Researcher: How does a binder cover greasy side chains when they lie among charged ones that are costly to shield from water? That is the problem at this largely helical site on an Hpt domain-containing protein from Paracoccus.

The target sequence, possibly one domain of the protein, is: MIDWKQVTDLRDKVGPDRLVVILDMALLDIEMRLRGLDARPQDLARELPILRRAAAEMGFSNCTALCRKAEEQLARQGHLDLGTAALKASFGHTRQIFLRDLPQVMAKMPSGSGPPRPP

The starting minibinder, of 90 residues, is: MPLPEVEARAQIRLIAVGLGDSDITADEFDEIADEMIKLTPEQQESANEFMKKAVKIIKEGYDSDDADGLRRKLLPLLPKFEKKLAAQNQ

Predicted starting complex, target first:
């Protein structure tokens, strides 16, 4: 569901404080786009690749695959059989798991970042 | 540290959705992000300071569902690298 390697590689690159800022921006972007997402084909054609790219950067592997399938269906038949509901549900579920598990991921001591916690 | 490409993409996507009526495609976001990573360190620092303010403004507007107020607060703060966003908003 979540490929945490995307997040931890980014943490190793930018440090934990900058990572938190990036994640905050990315999650808000996704939430706002999903809230405004319309079933109209032109809006879907623009938004699905944007959501897919954002999902991939966050390691949201299932959401990335779902966006790709939706893009293919839209291209083939001009609409999504289930509208946007499955997409919104997948992102919502993934976001809940991401936020639940993120503190454990961030508690690990990455190389070259922050002092270690004493026992 | 130079602006990472992932951060540039996150910044520009968030600003575009915060403005509310962008026609910007995923490919165009990539183009804008490529220009952002070429900015001087001073220009990138200015963009980062803008983004700190913009995130707060966007969160407040999103929670209040006040798209016109959000746009009015963001437009004066836009750095030049968001030229495509301004041109797409008619």
């Amino acid at each position: 569901m979540i490929d945490w390697k995307q997040v931890t590689d980014l943490r190793d690159k930018v440090g934990p404080d900058r990572l938190v800022v990036i994640l905050d921006m990315a999650l808000l972007d996704i939430e706002m786009r999903l809230r405004g997402l319309d079933a109209r084909p032109q809006d879907l054609a623009r938004e699905l690749p944007i959501l897919r790219r954002a999902a991939a950067e966050m390691g949201f592997s299932n959401c990335t695959a779902l966006c790709r399938k939706a893009e293919e269906q839209l291209a083939r038949q001009g609409h999504l059989d289930l509208g946007t509901a499955a997409l919104k549900a997948s992102f919502g579920h993934t976001r809940q798991i991401f936020l639940r598990d993120l503190p454990q991921v961030m508690a690990k001591m990455p190389s070259g970042s922050g002092p270690p916690r004493p026992p | 540290m130079p602006l990472p490409e992932v951060e540039a993409r996150a910044q520009i996507r968030l600003i575009a959705v915060g403005l509310g009526d962008s026609d910007i495609t995923a490919d165009e976001f990539d183009e804008i992000a490529d220009e952002m990573i070429k900015l001087t360190p001073e220009q990138q620092e200015s963009a980062n300071e803008f983004m700190k303010k913009a995130v707060k403004i966007i969160k407040e507007g999103y929670d209040s569902d006040d798209a016109d107020g959000l746009r009015r607060k963001l437009l004066p703060l836009l750095p030049k690298f968001e030229k495509k966003l301004a041109a797409q908003n008619q």

Modeller: It offers both kinds of chemistry. The binder's first helix lies across the target's Met25, Leu28 and Met32 and pairs charges with the target's Arg18, Asp29 and Glu57, while its second and third helices extend the interface. Every structure and binding effect we discuss is computed, not measured. Each mutant is compared with the parent sequence, meaning the best design so far.

Researcher: What does E7A do, in the first helix?

Modeller: It ranks far worse. The binder's Glu7 forms a salt bridge with the target's Arg18 and rests against that residue and Ile22. With alanine there is no reliable predicted complex, plausibly because a methyl group supplies neither the charge nor the reach.

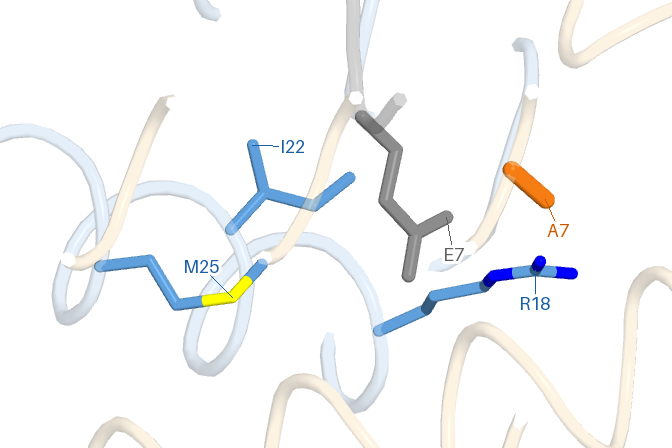
E7A overlaid on the parent's pose, with the old side chain gray, the new one orange, and target residues Arg18, Ile22 and Met25 blue. Throughout, dashed lines are the polar contacts of just the one model drawn; the text follows the consensus of the predictions, so the two can differ.

Researcher: And L14W, further along that helix?

Modeller: Predicted binding is far weaker. The binder's Leu14 nestles against the target's Met25, Leu28 and Asp29, whereas the mutant cannot be placed with confidence. Tryptophan is also hydrophobic, but its broad, rigid ring may not fit the space.

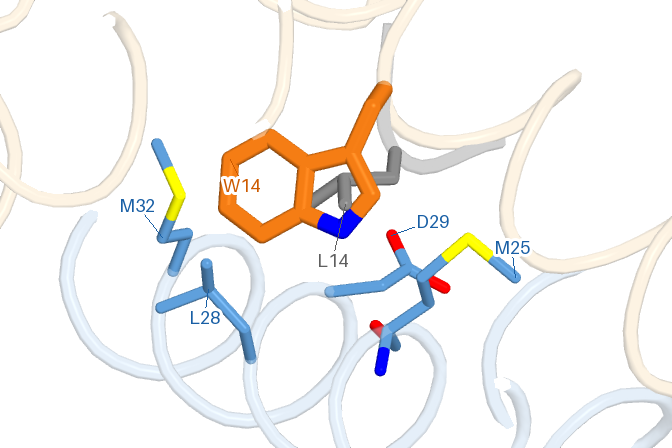
L14W overlaid on the parent's pose, beside target Met25, Leu28, Asp29 and Met32.

Researcher: Back at position 7, how does E7M fare?

Modeller: Far worse in the ranking, with no dependable binding geometry. Methionine has the length that alanine lacks, yet cannot form a salt bridge with the target's Arg18. Together, these mutants suggest that the negative charge matters.

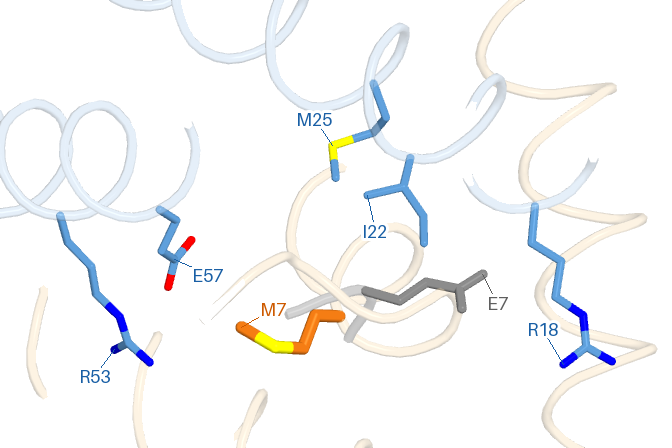
E7M with target Arg18, Ile22, Met25, Arg53 and Glu57.

Researcher: What about A26W, in the second helix?

Modeller: That mutant is predicted to bind much more weakly. The binder's Ala26 sits against the target's Pro49 and Ile50. The mutant's placement is uncertain, but so large a ring could hold the helices apart where a methyl lets them approach.

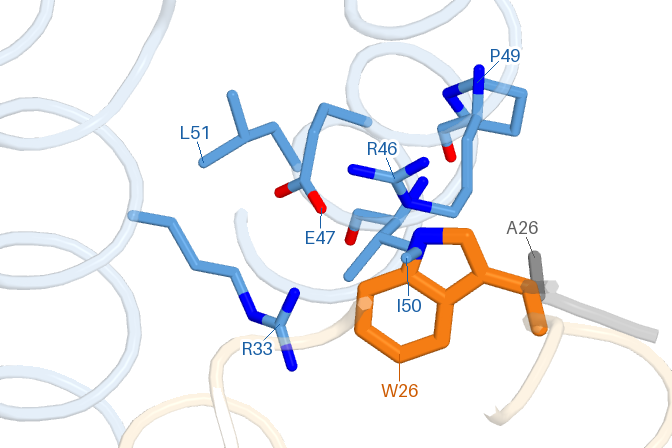
A26W overlaid on the parent's pose, near target Arg33, Arg46, Pro49 and Ile50.

Researcher: Suppose E7V and R13K come together in the first helix.

Modeller: The pair ranks far worse and yields no trustworthy complex. Valine removes the charge facing the target's Arg18. The binder's Arg13 makes salt bridges to target Asp29 and Glu57, contacts Ala54 and has a backbone hydrogen bond with Arg33. Lysine stays positive but lacks the forked group that helps arginine span several partners. Either mutation, or both, could be responsible.

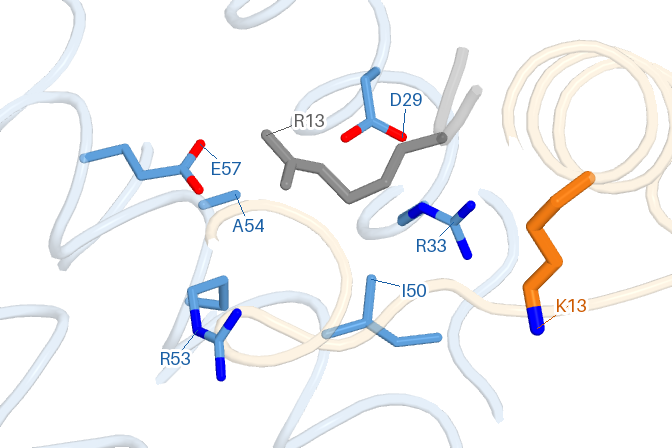
R13K overlaid on the parent's pose, among target Asp29, Arg33, Ala54 and Glu57.

Researcher: How does N48K compare, in the third helix?

Modeller: It ranks about the same, and the parent sequence stays. The binder's Asn48 only grazes the target's Arg18, and lysine finds no lasting partner, so little appears to be lost or gained.

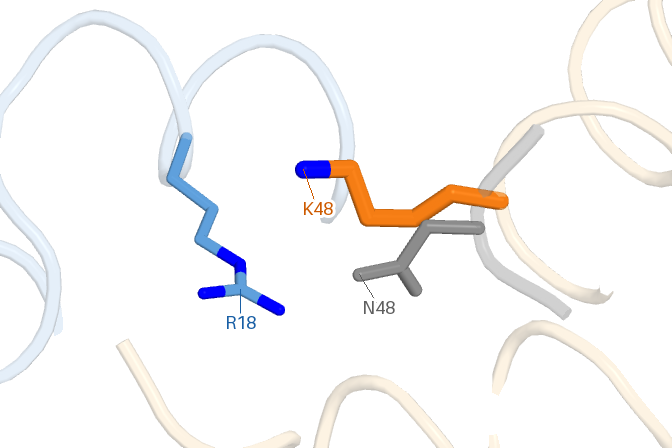
N48K with target Arg18.

Researcher: And V6K with R9Q, both in the first helix?

Modeller: Binding is predicted to be far weaker. The binder's Val6 and Arg9 both touch the target's Glu57, with Arg9 forming a salt bridge. In the mutant, Lys6 takes over that bridge and reaches target Leu10, while Gln9 hardly meets Glu57. Elsewhere, binder Glu7 and Arg13 lose packing against target Arg18 and Ala54, though binder Pro4, Thr25 and Asp65 gain contacts. Apparently these gains do not replace the original arrangement, but the mutations' separate effects are unknown.

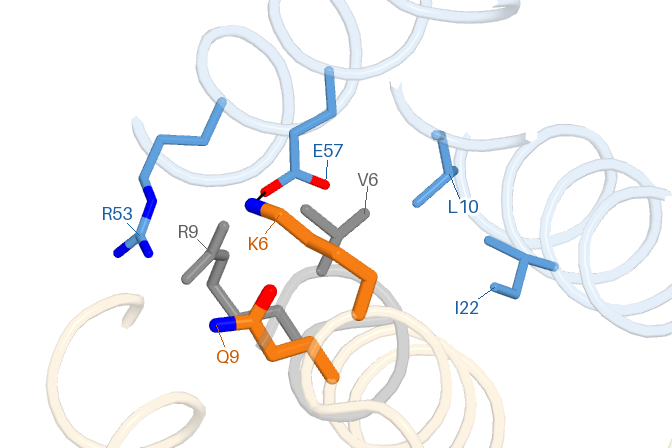
V6K and R9Q with target Leu10, Ile22, Arg53 and Glu57.

Researcher: What happens with S22N, in the loop after the first helix?

Modeller: It ranks better and becomes the parent sequence. The binder's Ser22 scarcely reaches the target's Arg46, whereas Asn22 has a backbone hydrogen bond with it and lies against target Arg40. Binder Thr25 also settles against Arg46, while binder Met1 loses contact with target Val14. The longer polar side chain may help seat this loop against the arginines.

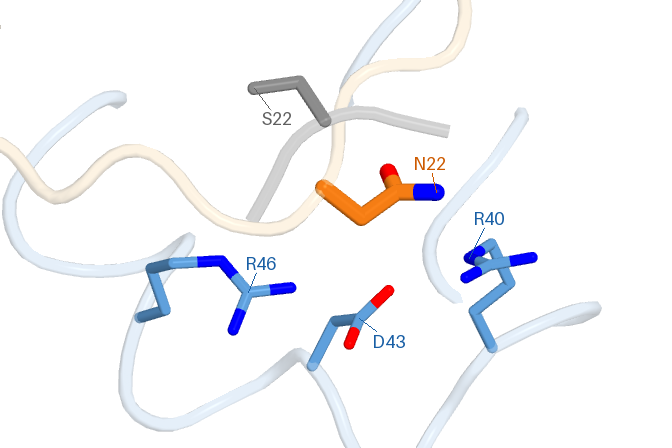
S22N with target Arg40, Asp43 and Arg46.

Researcher: On that background, what does N48I do?

Modeller: It ranks far worse, leaving the complex poorly defined. The binder's Asn48 has only a glancing contact with target Arg18, and lysine is tolerated here, so the contacts do not explain this result.

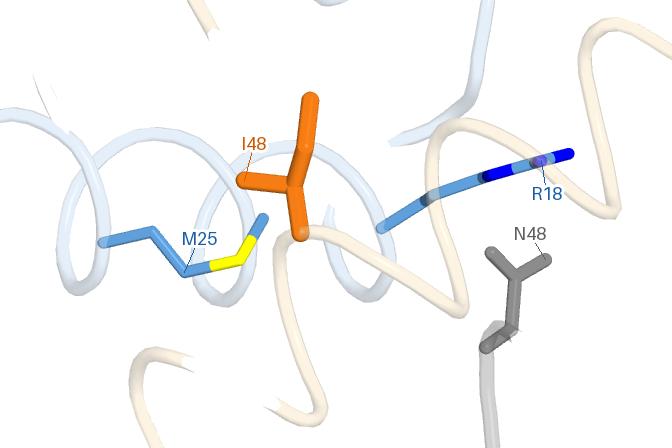
N48I overlaid on the parent's pose, near target Arg18 and Met25.

Researcher: How about L14M together with the loop mutation T25V?

Modeller: Much weaker binding is predicted, and no convincing arrangement emerges. Methionine replaces the branched leucine on the target's Met25, Leu28 and Asp29 with a more flexible chain. Valine removes the hydroxyl from a threonine lying against target Arg46. Both look conservative, and their costs cannot be separated.

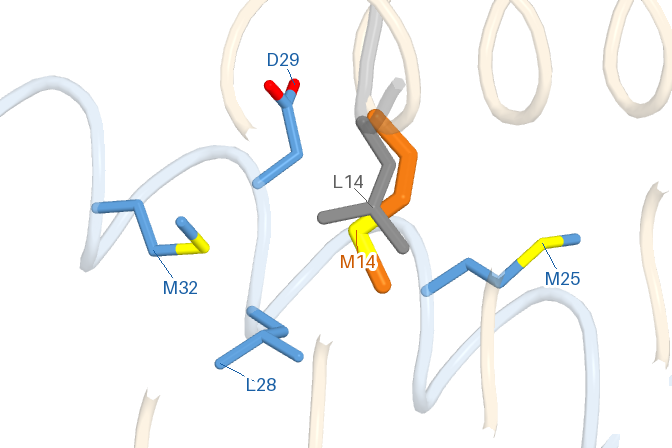
L14M with target Met25, Leu28, Asp29 and Met32.

Researcher: What is the effect of A10E, in the first helix?

Modeller: The mutant ranks worse. The binder's Ala10 touches the target's Met25. Glutamate keeps that contact and adds target Ala26, but brings its negative charge close to target Asp29 and Glu57. Repulsion probably outweighs the extra packing.

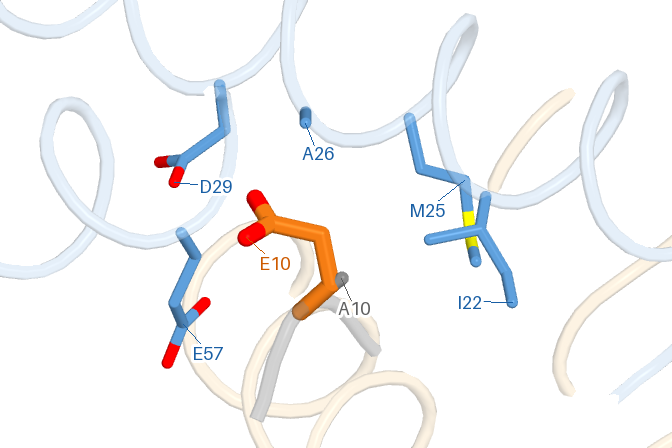
A10E with target Met25, Ala26, Asp29 and Glu57.

Researcher: And G18V, toward the end of that helix?

Modeller: It is expected to bind far more weakly. The binder's Gly18 just brushes the target's Met32, and the valine mutant has no well-supported position on the target. A branched side chain may crowd this spot or disfavor a backbone shape that glycine allows.

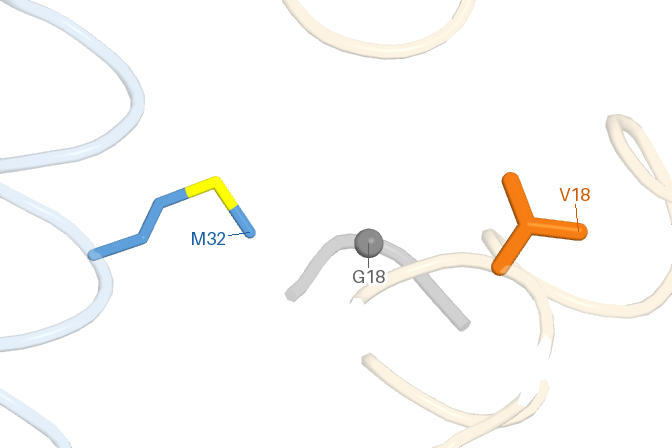
G18V overlaid on the parent's pose, beside target Met32.

Researcher: Where does V6A with T25D rank?

Modeller: Worse than the parent sequence. There, binder Val6 touches target Leu10 and Glu57, while the shorter alanine keeps only Leu10. Binder Asp25 rests against target Arg46 as threonine does, with no salt bridge appearing despite the opposite charges. The lost packing might account for the drop, though the aspartate may contribute.

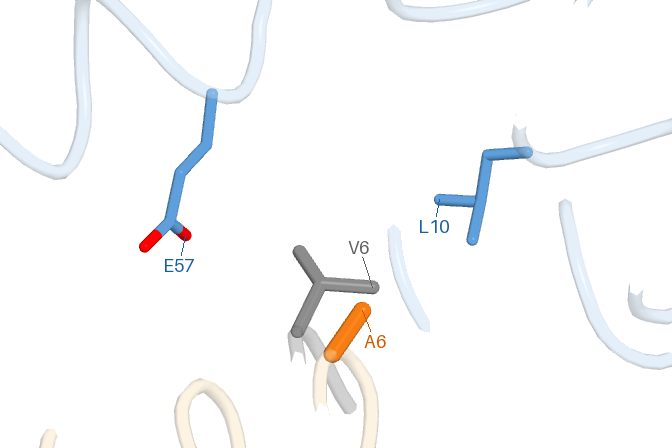
V6A with target Leu10 and Glu57.

Researcher: What about M1W at the amino terminus, with V17D in the first helix?

Modeller: This combination ranks far worse, and its binding mode is unresolved. Binder Met1 has only marginal contact with target Arg18 in this parent, while binder Val17 lies against target Met32 and Arg33. Burying aspartate beside methionine could be costly, but an effect of the bulky tryptophan cannot be excluded.

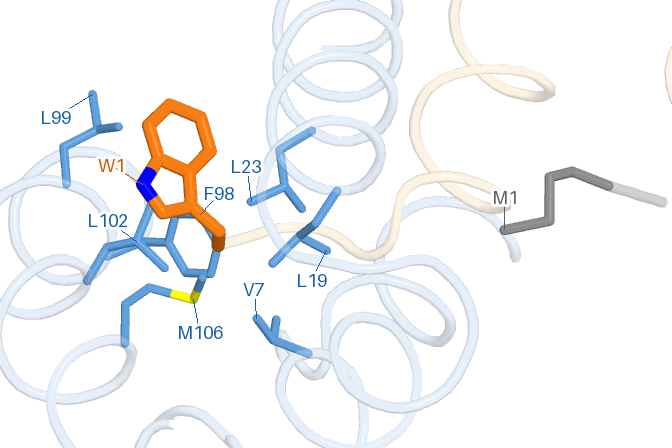
M1W overlaid on the parent's pose, with target residues including Val7, Leu19, Leu23 and Phe98.

Researcher: How does L14A fare?

Modeller: Its predicted binding is far weaker, with no reliable fit to the target. Alanine probably leaves a gap over target Met25, Leu28 and Asp29. Since tryptophan also ranks far worse, this position seems to need leucine's size and shape as well as a nonpolar side chain.

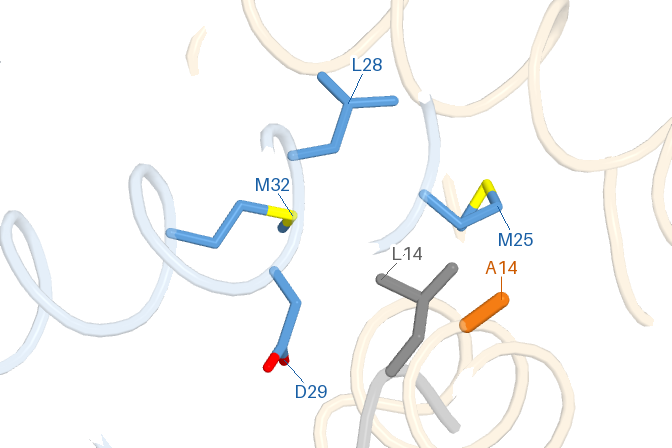
L14A with target Met25, Leu28, Asp29 and Met32.

Researcher: And R9E, in the same helix?

Modeller: It ranks far worse. The binder's Arg9 pairs with the target's Glu57, and reversing the charge would turn attraction into repulsion. That is an inference from the parent, because the mutant's own geometry is too uncertain to read.

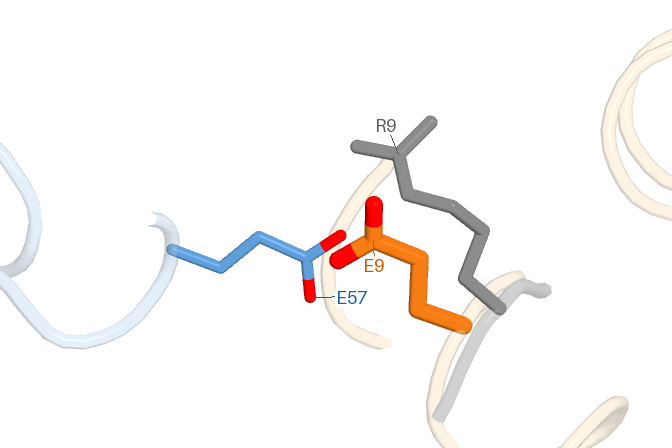
R9E overlaid on the parent's pose, beside target Glu57.

Researcher: What comes of L3S, in the opening loop, combined with V6N?

Modeller: A far worse ranking, and no credible complex. Binder Leu3 only skims target Arg18, while binder Val6 sits against target Leu10 and Glu57. Both become polar, and asparagine may suit the target's leucine poorly, although neither mutation is seen alone.

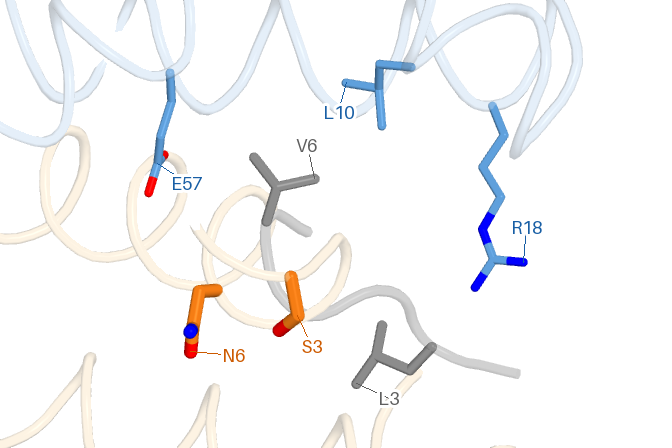
V6N and L3S overlaid on the parent's pose, near target Leu10, Arg18 and Glu57.

Researcher: How about P4A, in that loop, together with V17A?

Modeller: This mutant is predicted to bind more tightly, and both mutations join S22N in the parent sequence. Binder Pro4 rests on target Val14, whereas Ala4 only brushes it and its neighbors. Binder Ala17 keeps valine's contact with target Met32 but loses Arg33. Elsewhere, binder Met1 regains target Val14, binder Arg9 adds packing against target Glu57, and binder Tyr62 gains a backbone hydrogen bond with target Arg35. Binder Glu7 loses packing against target Arg18 but keeps the salt bridge. Smaller side chains may let the whole binder settle differently, though neither mutation can take the credit alone.

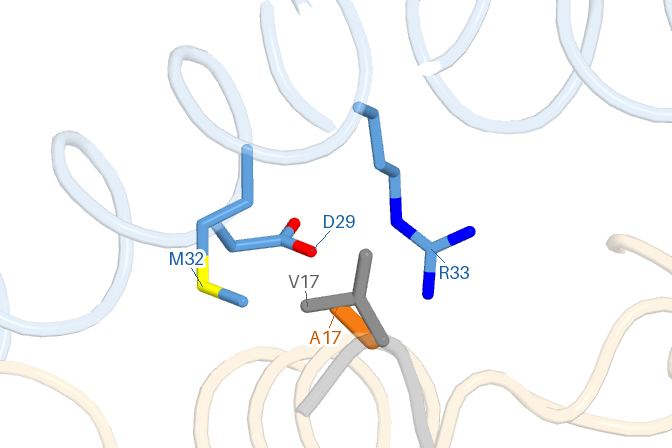
V17A with target Asp29, Met32 and Arg33.

Researcher: What does M1N do from there?

Modeller: It ranks far worse. Binder Met1 now lies against target Val14 and Arg18, and asparagine holds no stable contact in its place. Hydrogen bonding between binder Tyr62 and target Arg35 also disappears. The long nonpolar side chain may anchor the terminus and so influence how the rest of the binder sits.

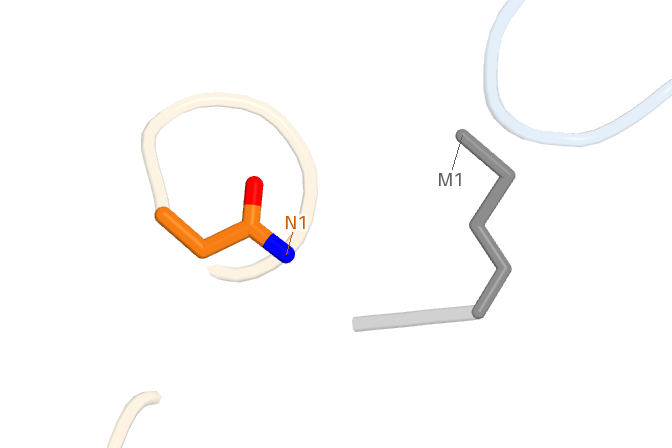
M1N with the parent binder overlaid on the mutant's pose, and no target residue near enough to draw.

Researcher: Which design ranks best overall?

Modeller: The one carrying P4A, V17A and S22N. It ranks better than the starting design, and its interface is predicted with confidence.

Its sequence is: MPLAEVEARAQIRLIAAGLGDNDITADEFDEIADEMIKLTPEQQESANEFMKKAVKIIKEGYDSDDADGLRRKLLPLLPKFEKKLAAQNQ

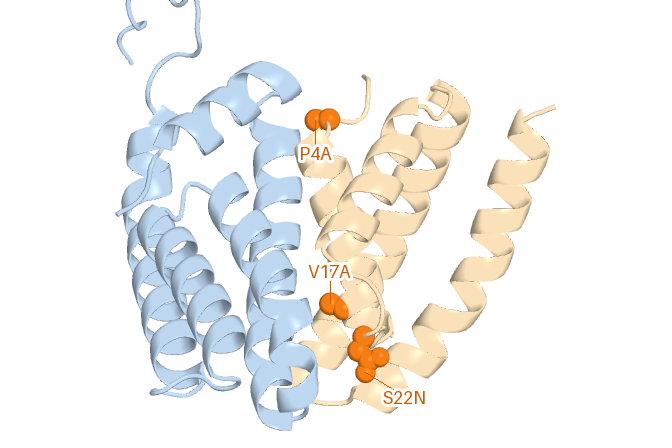
The whole final complex, with the target pale blue, the binder pale orange and the side chains that differ from the start as orange spheres.

Researcher: So what does this target want from a binder?

Modeller: The predictions favor a closely fitted nonpolar center with matched charges around it. At the center, binder Leu14 covers target Met25 and Leu28, flanked by small side chains at binder positions 10 and 17. Around it, binder Glu7 supplies a negative charge for target Arg18, binder Arg9 a positive one for target Glu57, and binder Arg13 spans target Asp29 and Glu57.

At the edges, they favor methionine at binder position 1, asparagine at 22 beside the target's arginines, and a small residue at 26 against target Pro49 and Ile50. Valine seems to suit position 6, although that evidence, like that for positions 4, 13 and 17, comes only from paired mutations. The modelled interface also has binder Asp27 and Asp30 pairing with target Arg53, binder Phe29 on target Ile50, binder Val55 and Ile58 on the nonpolar center, and binder Tyr62 and Asp65 engaging target Arg35, but no mutant tests those positions.

The predictions argue against tryptophan at binder position 14 or 26, shrinking Leu14, valine at 18, isoleucine at 48 and asparagine at 1. They also disfavor removing the charge of Glu7, or placing an acid at position 9 or 10, near the target's own acidic side chains.